# Side-chain swaps in a minibinder against a bacterial cold-shock domain

The binder covered a patch of β-sheet with exposed phenylalanines, bordered by polar side chains and charged loops. This surface belonged to a bacterial cold-shock domain (CSD) protein, and the binder was a helical miniprotein of 91 residues. All structures here were modelled, so every effect on binding is a prediction, not a measurement.

Target sequence: MRENGTIKFFNHDRGFGFITPENGSKDVFVHITAFEQAGIGTPVEGAKISFVAEDDRRGRGKQAAQLELL

Starting binder: SEEILNKILIVSMNYVAKKVGKWLEKQVEKGEITEEEAEDAMEFIGMKFYNKIDDALEKLDFDKLGEILDEKNMKKEMEKLLKEYKKLKAQ

Co-folded model of the target and the binder:
């Protein structure tokens, strides 16, 4: 299910960050490779973004995938 | 204001990312984990620190924030969380 949110934090050196969903759900982890796979470049904090929250196969929660800039 | 709290969160998490990242690199050098495991553990540990810091700021509990970011407390927490990560990975 596709969600909208805002990039709240992103650390380029370590290649990870968090997205705050508009629907008030808990912030979702995002890895730099998700931006690479989407072909949209490195994010700026505060950017509006559409994503799918996918379950991490390691059972540690959800990770953002299928990113699209809004 | 919420803008100031967001800035504090960002600064705190950049500090966390630096400290945890360097610590995990040392664990790789010691042979405790692989590089792939360190990247995966960075995600796990970073998420845990993020949630703790975000919660403290939401409550305006700056004493708690200071406790979370204290170097001795961070080291103890990183050691605890790496053990948890290893348990989850092993199932």

Each candidate was made from, and compared with, the best design so far, called the baseline.

## D40E and Y50R

In the binder's second helix, Asp40 formed a salt bridge with target Arg60, while Tyr50 lay against target Phe18 and hydrogen-bonded to Asp27. Relative to the baseline, D40E with Y50R made a far poorer predicted binder. No reliable pose emerged. Losing the aromatic ring may have mattered more than lengthening the acid, but the swaps were not separated.

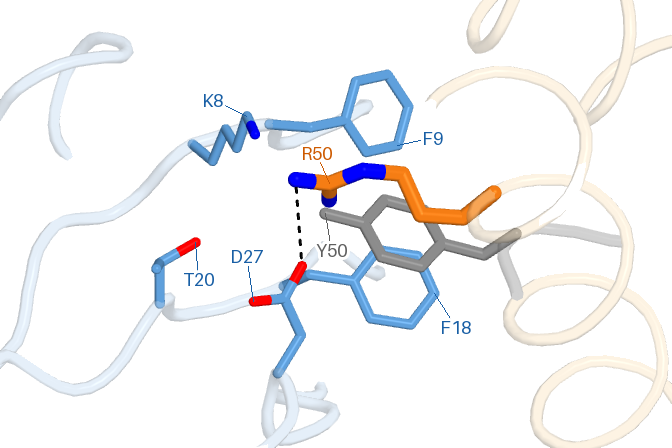
Y50R near target Lys8, Phe9, Phe18 and Asp27, with the old side chain gray, the new one orange and target residues blue. Here and below, any dashes link polar atoms that lie close in one sampled model; the discussion ignores those that don't recur across predictions.

## M47E and N51Y

Binder Met47 rested on target Phe18 and Phe29, while Asn51, a turn along the second helix, had no steady partner. The pair M47E and N51Y far outperformed the baseline in the predictions and was carried forward.

Glu47 kept both ring contacts. Tyr51 met target Phe18 and Lys26 and hydrogen-bonded to the Asp27 backbone. This wider interface probably helped, although the candidate alone could not apportion the credit.

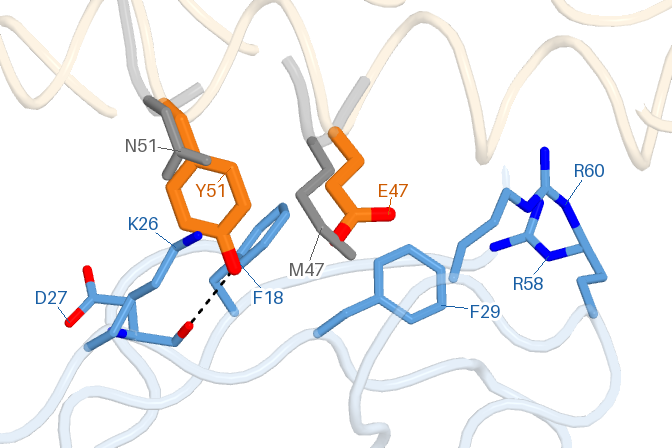
M47E and N51Y beside target Phe18, Lys26, Asp27 and Phe29.

## M42V

Met42, in the second helix, touched target Arg14 and Phe16. After M42V, predicted affinity was higher, and the swap was kept. Val42 retained only the Arg14 contact, while binder Glu43 gained contact with target Phe16. A shorter, branched side chain may have let its neighbour settle against the ring.

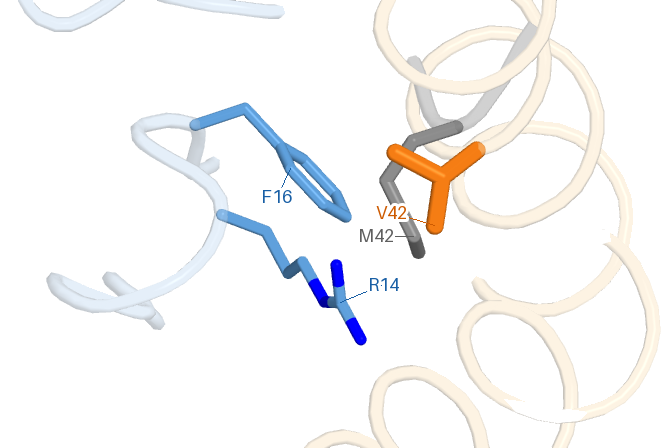
M42V beside target Arg14 and Phe16.

## K22W and E43Q

Lys22, in the binder's first helix, grazed target Arg14. Binder Glu43 lay against target Phe16 and Phe29 and hydrogen-bonded to His31. The K22W and E43Q variant looked neither better nor worse in the predictions, so the baseline stood. Trp22 remained peripheral, and Gln43 preserved the glutamate's contacts, adding a hydrogen bond to the target's Arg14 backbone. An amide apparently could stand in for the acid.

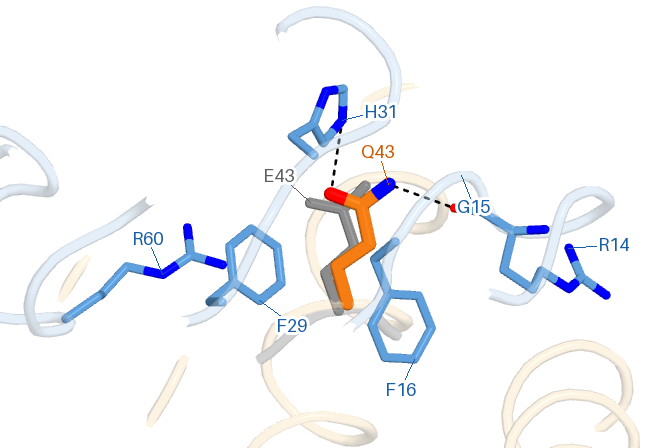
E43Q among target Arg14, Phe16, Phe29 and His31.

## Y50E

Binder Tyr50 now touched target Phe9, Phe18 and Asp27, hydrogen-bonding to the last. Variant Y50E behaved as a severely compromised binder in the models, with no dependable pose. Glutamate removed the ring and would have brought negative charge near target Asp27. Since the earlier arginine candidate also fared badly, loss of tyrosine was the likelier common cause.

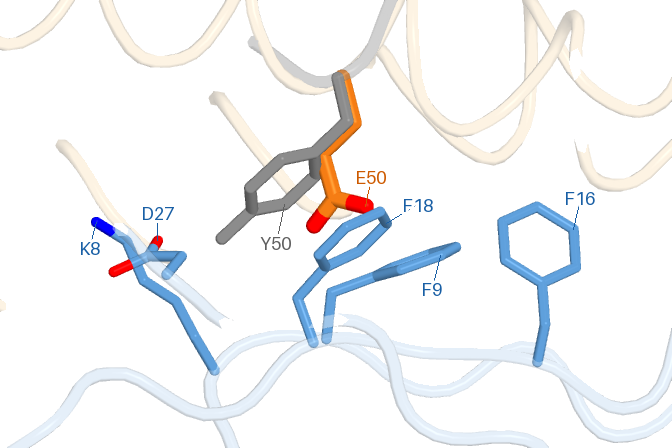
Y50E laid onto the earlier design's pose, near target Phe9, Phe18 and Asp27.

## E43K

E43K reversed the charge of the binder residue that touched target Phe16, Phe29 and His31. Relative to the baseline, it made a much poorer predicted binder. Lys43 formed a salt bridge with target Asp56 and a hydrogen bond to the Arg60 backbone, but left Phe16 and His31. The new partners apparently could not replace the old ones.

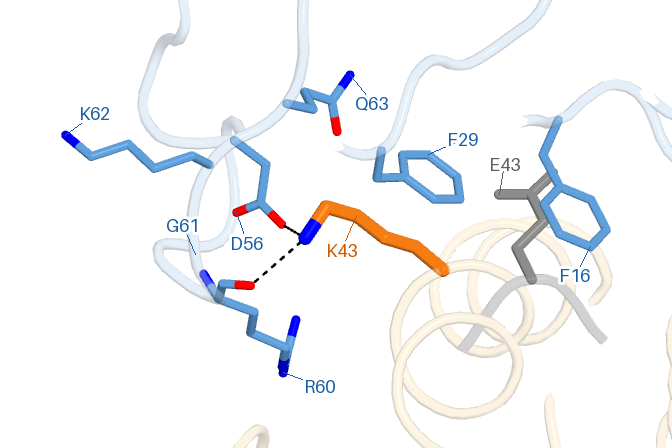
E43K among target Phe16, Phe29, Asp56, Arg60 and Gln63.

## N14S

Asn14, in the first helix, hydrogen-bonded to target Asn11. In predicted binding, N14S fell far below the baseline. Ser14 scarcely reached that partner, and binder Glu43 lost contact with target Phe16. Serine was probably too short to sustain the hydrogen bond.

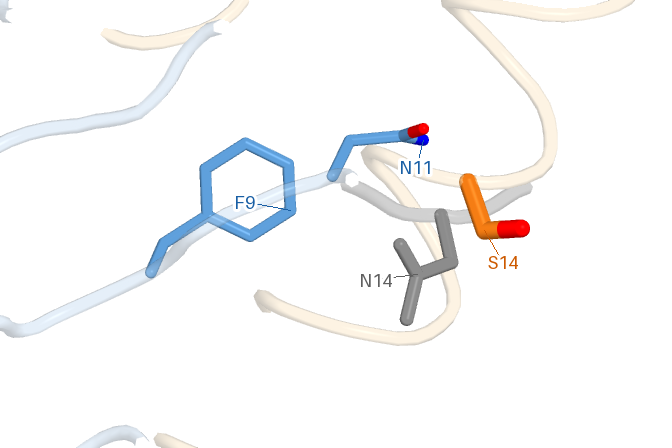
N14S beside target Phe9 and Asn11.

## E47M

Binder Glu47 lay against target Phe18 and Phe29. After E47M restored the starting methionine, predicted affinity was lower. Met47 touched only Phe18. This reversal suggested that glutamate contributed in its own right, perhaps because its carbon chain could rest on the rings while its charge suited the target's nearby arginines.

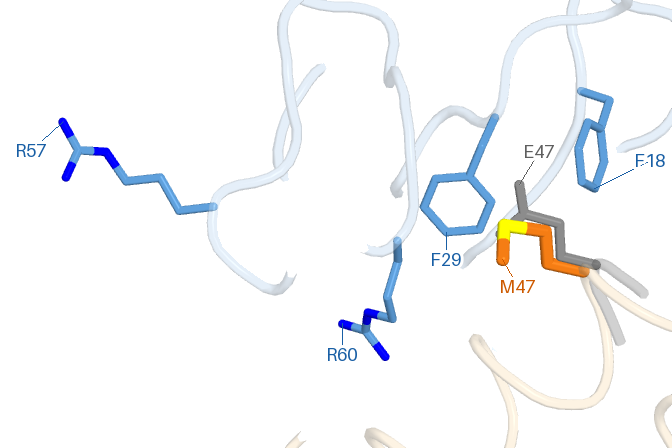
E47M near target Phe18, Phe29, Arg57 and Arg60.

## E25K

Glu25, in the first helix, had begun with a salt bridge to target Arg14 but now only brushed it. The E25K variant looked no better or worse than the baseline in the models and was not kept. Lys25 had no steady target contact, which probably explained why reversing the charge mattered so little.

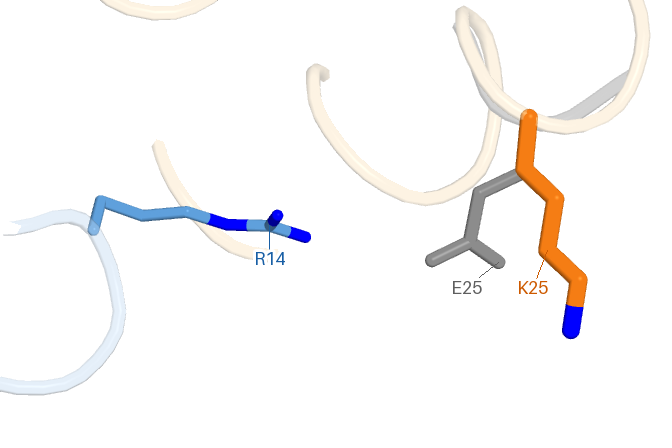
E25K with target Arg14.

## L9Q and I10K

In the first helix, Leu9 touched target Lys8, and Ile10 touched target Glu45. The candidate carrying L9Q and I10K behaved as a weaker binder in the predictions. Yet Gln9 hydrogen-bonded to target Lys8, and Lys10 met target Phe9 and formed a salt bridge with Glu45. Exposed polar pairs compete with water, so they may not have repaid the loss of hydrophobic side chains.

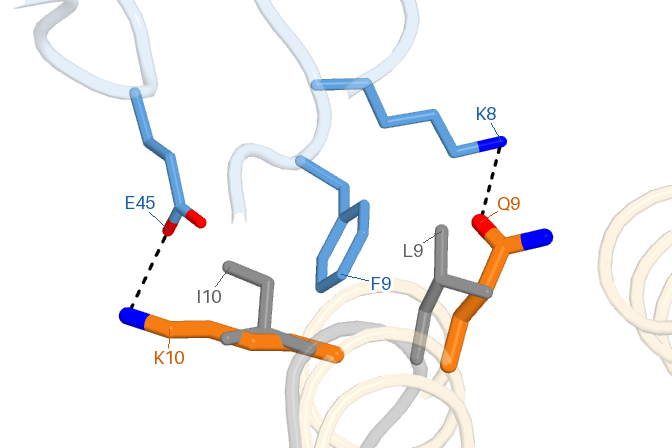
L9Q and I10K beside target Lys8, Phe9 and Glu45.

## A17V

Ala17, in the first helix, made only glancing contact with target Asn11 and Arg14. Relative to the baseline, A17V made a better predicted binder and was carried forward. Val17 sat against both residues and target Phe16, its two extra carbons probably filling space that alanine had left open.

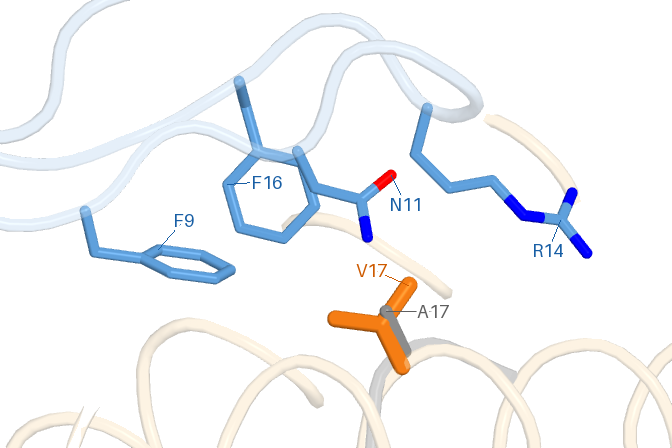
A17V among target Phe9, Asn11, Arg14 and Phe16.

## N14L

Binder Asn14 still hydrogen-bonded to target Asn11. N14L, a nonpolar swap of similar size, underperformed the baseline in the predictions. Leu14 only skimmed target Asn11, and binder Val17 lost its contact there. Together with the serine result, this suggested that the position needed both reach and a hydrogen-bonding group.

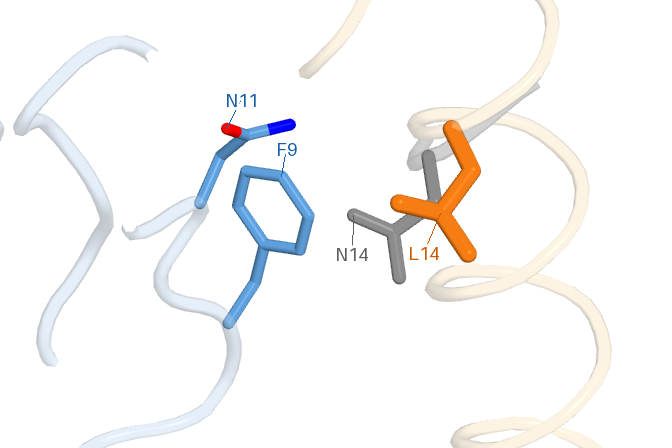
N14L beside target Phe9 and Asn11.

## E43H and G46Y

In the second helix, Glu43 touched target Phe16, Phe29 and His31, while Gly46 hardly reached target Phe16. After E43H and G46Y, computed affinity was far lower.

Tyr46 met target Arg14 and Phe16, but His43 lacked the hydrogen bond to target His31. Salt bridges from binder Asp40 and Glu47 to target Arg60 and Arg57, respectively, also disappeared. The bulky tyrosine may have displaced the helix, though neither swap was tried alone.

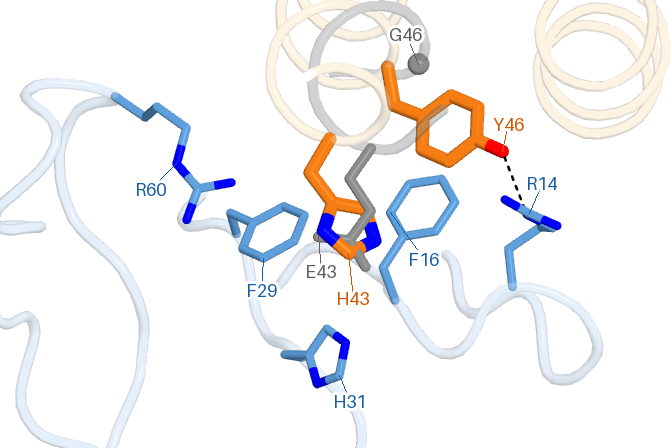
E43H and G46Y among target Arg14, Phe16, Phe29, His31 and Arg60.

## V17I

Binder Val17 nestled against target Asn11, Arg14 and Phe16. The V17I variant looked level with the baseline in predicted binding, so valine stayed. Ile17 kept those contacts and added target Phe9, suggesting that there was room for another carbon but little to gain from it.

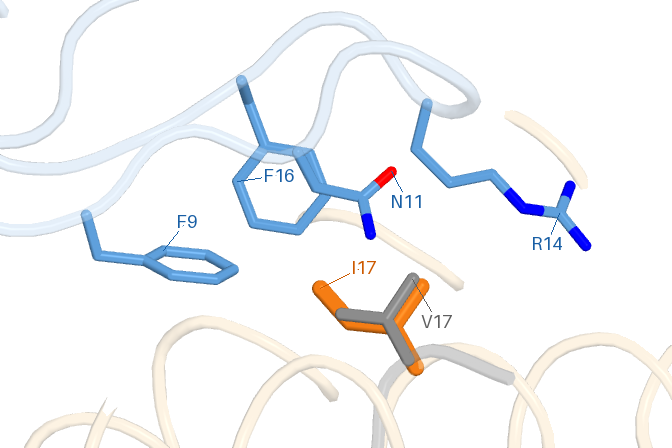
V17I among target Phe9, Asn11, Arg14 and Phe16.

## V42I

Binder Val42 leaned on target Arg14. Variant V42I behaved as an equivalent binder in the models and was not adopted. Ile42 made the same contact, consistent with either β-branched side chain suiting this spot.

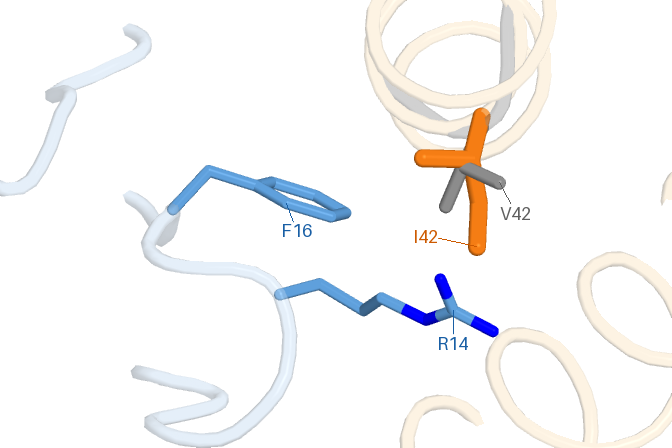
V42I beside target Arg14 and Phe16.

## D54Q

Asp54, in the second helix, formed a salt bridge with target Lys8 but sat near the like charge of target Asp27. Relative to the baseline, D54Q gave about the same predicted binding and was not kept. Gln54 hydrogen-bonded to target Asp27, and binder Asn6 to target Lys8. These bonds and the relief of repulsion may have offset the lost salt bridge.

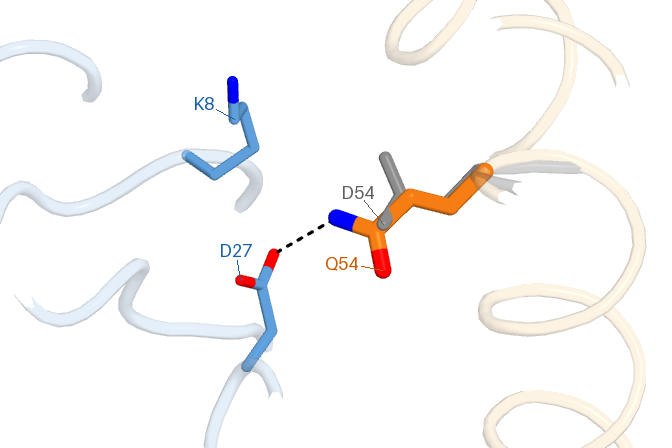
D54Q beside target Lys8 and Asp27.

## The final design and what the target wants

The best design carried A17V, M42V, M47E and N51Y. It was predicted to bind far better than the start, with a confidently modelled interface.

Final binder: SEEILNKILIVSMNYVVKKVGKWLEKQVEKGEITEEEAEDAVEFIGEKFYYKIDDALEKLDFDKLGEILDEKNMKKEMEKLLKEYKKLKAQ

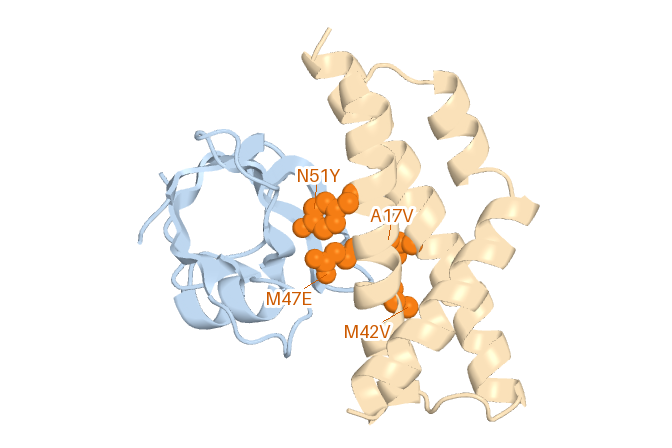
The final complex, with the target pale blue, the binder pale orange and side chains that differ from the start as orange spheres.

The predictions favored covering the target's phenylalanines with side chains that also reached polar neighbours. Binder Tyr50 and Tyr51 combined contact with target Phe18 and hydrogen bonds to Asp27. Binder Glu47 lay on the rings and paired with target Arg57. Position 43 suited glutamate, or apparently glutamine, hydrogen-bonded to target His31.

Elsewhere on the binder, the models preferred asparagine at 14, facing target Asn11, and valine or isoleucine at 17 and 42, beside target Arg14. They also favored the hydrophobic pair at 9 and 10, while positions 22, 25 and 54 tolerated the swaps tried.

The predictions argued against a charged residue at 50, serine or leucine at 14, lysine at 43, and histidine at 43 combined with tyrosine at 46. A new salt bridge was no assurance of better predicted binding when it cost an existing hydrogen bond or hydrophobic side chain.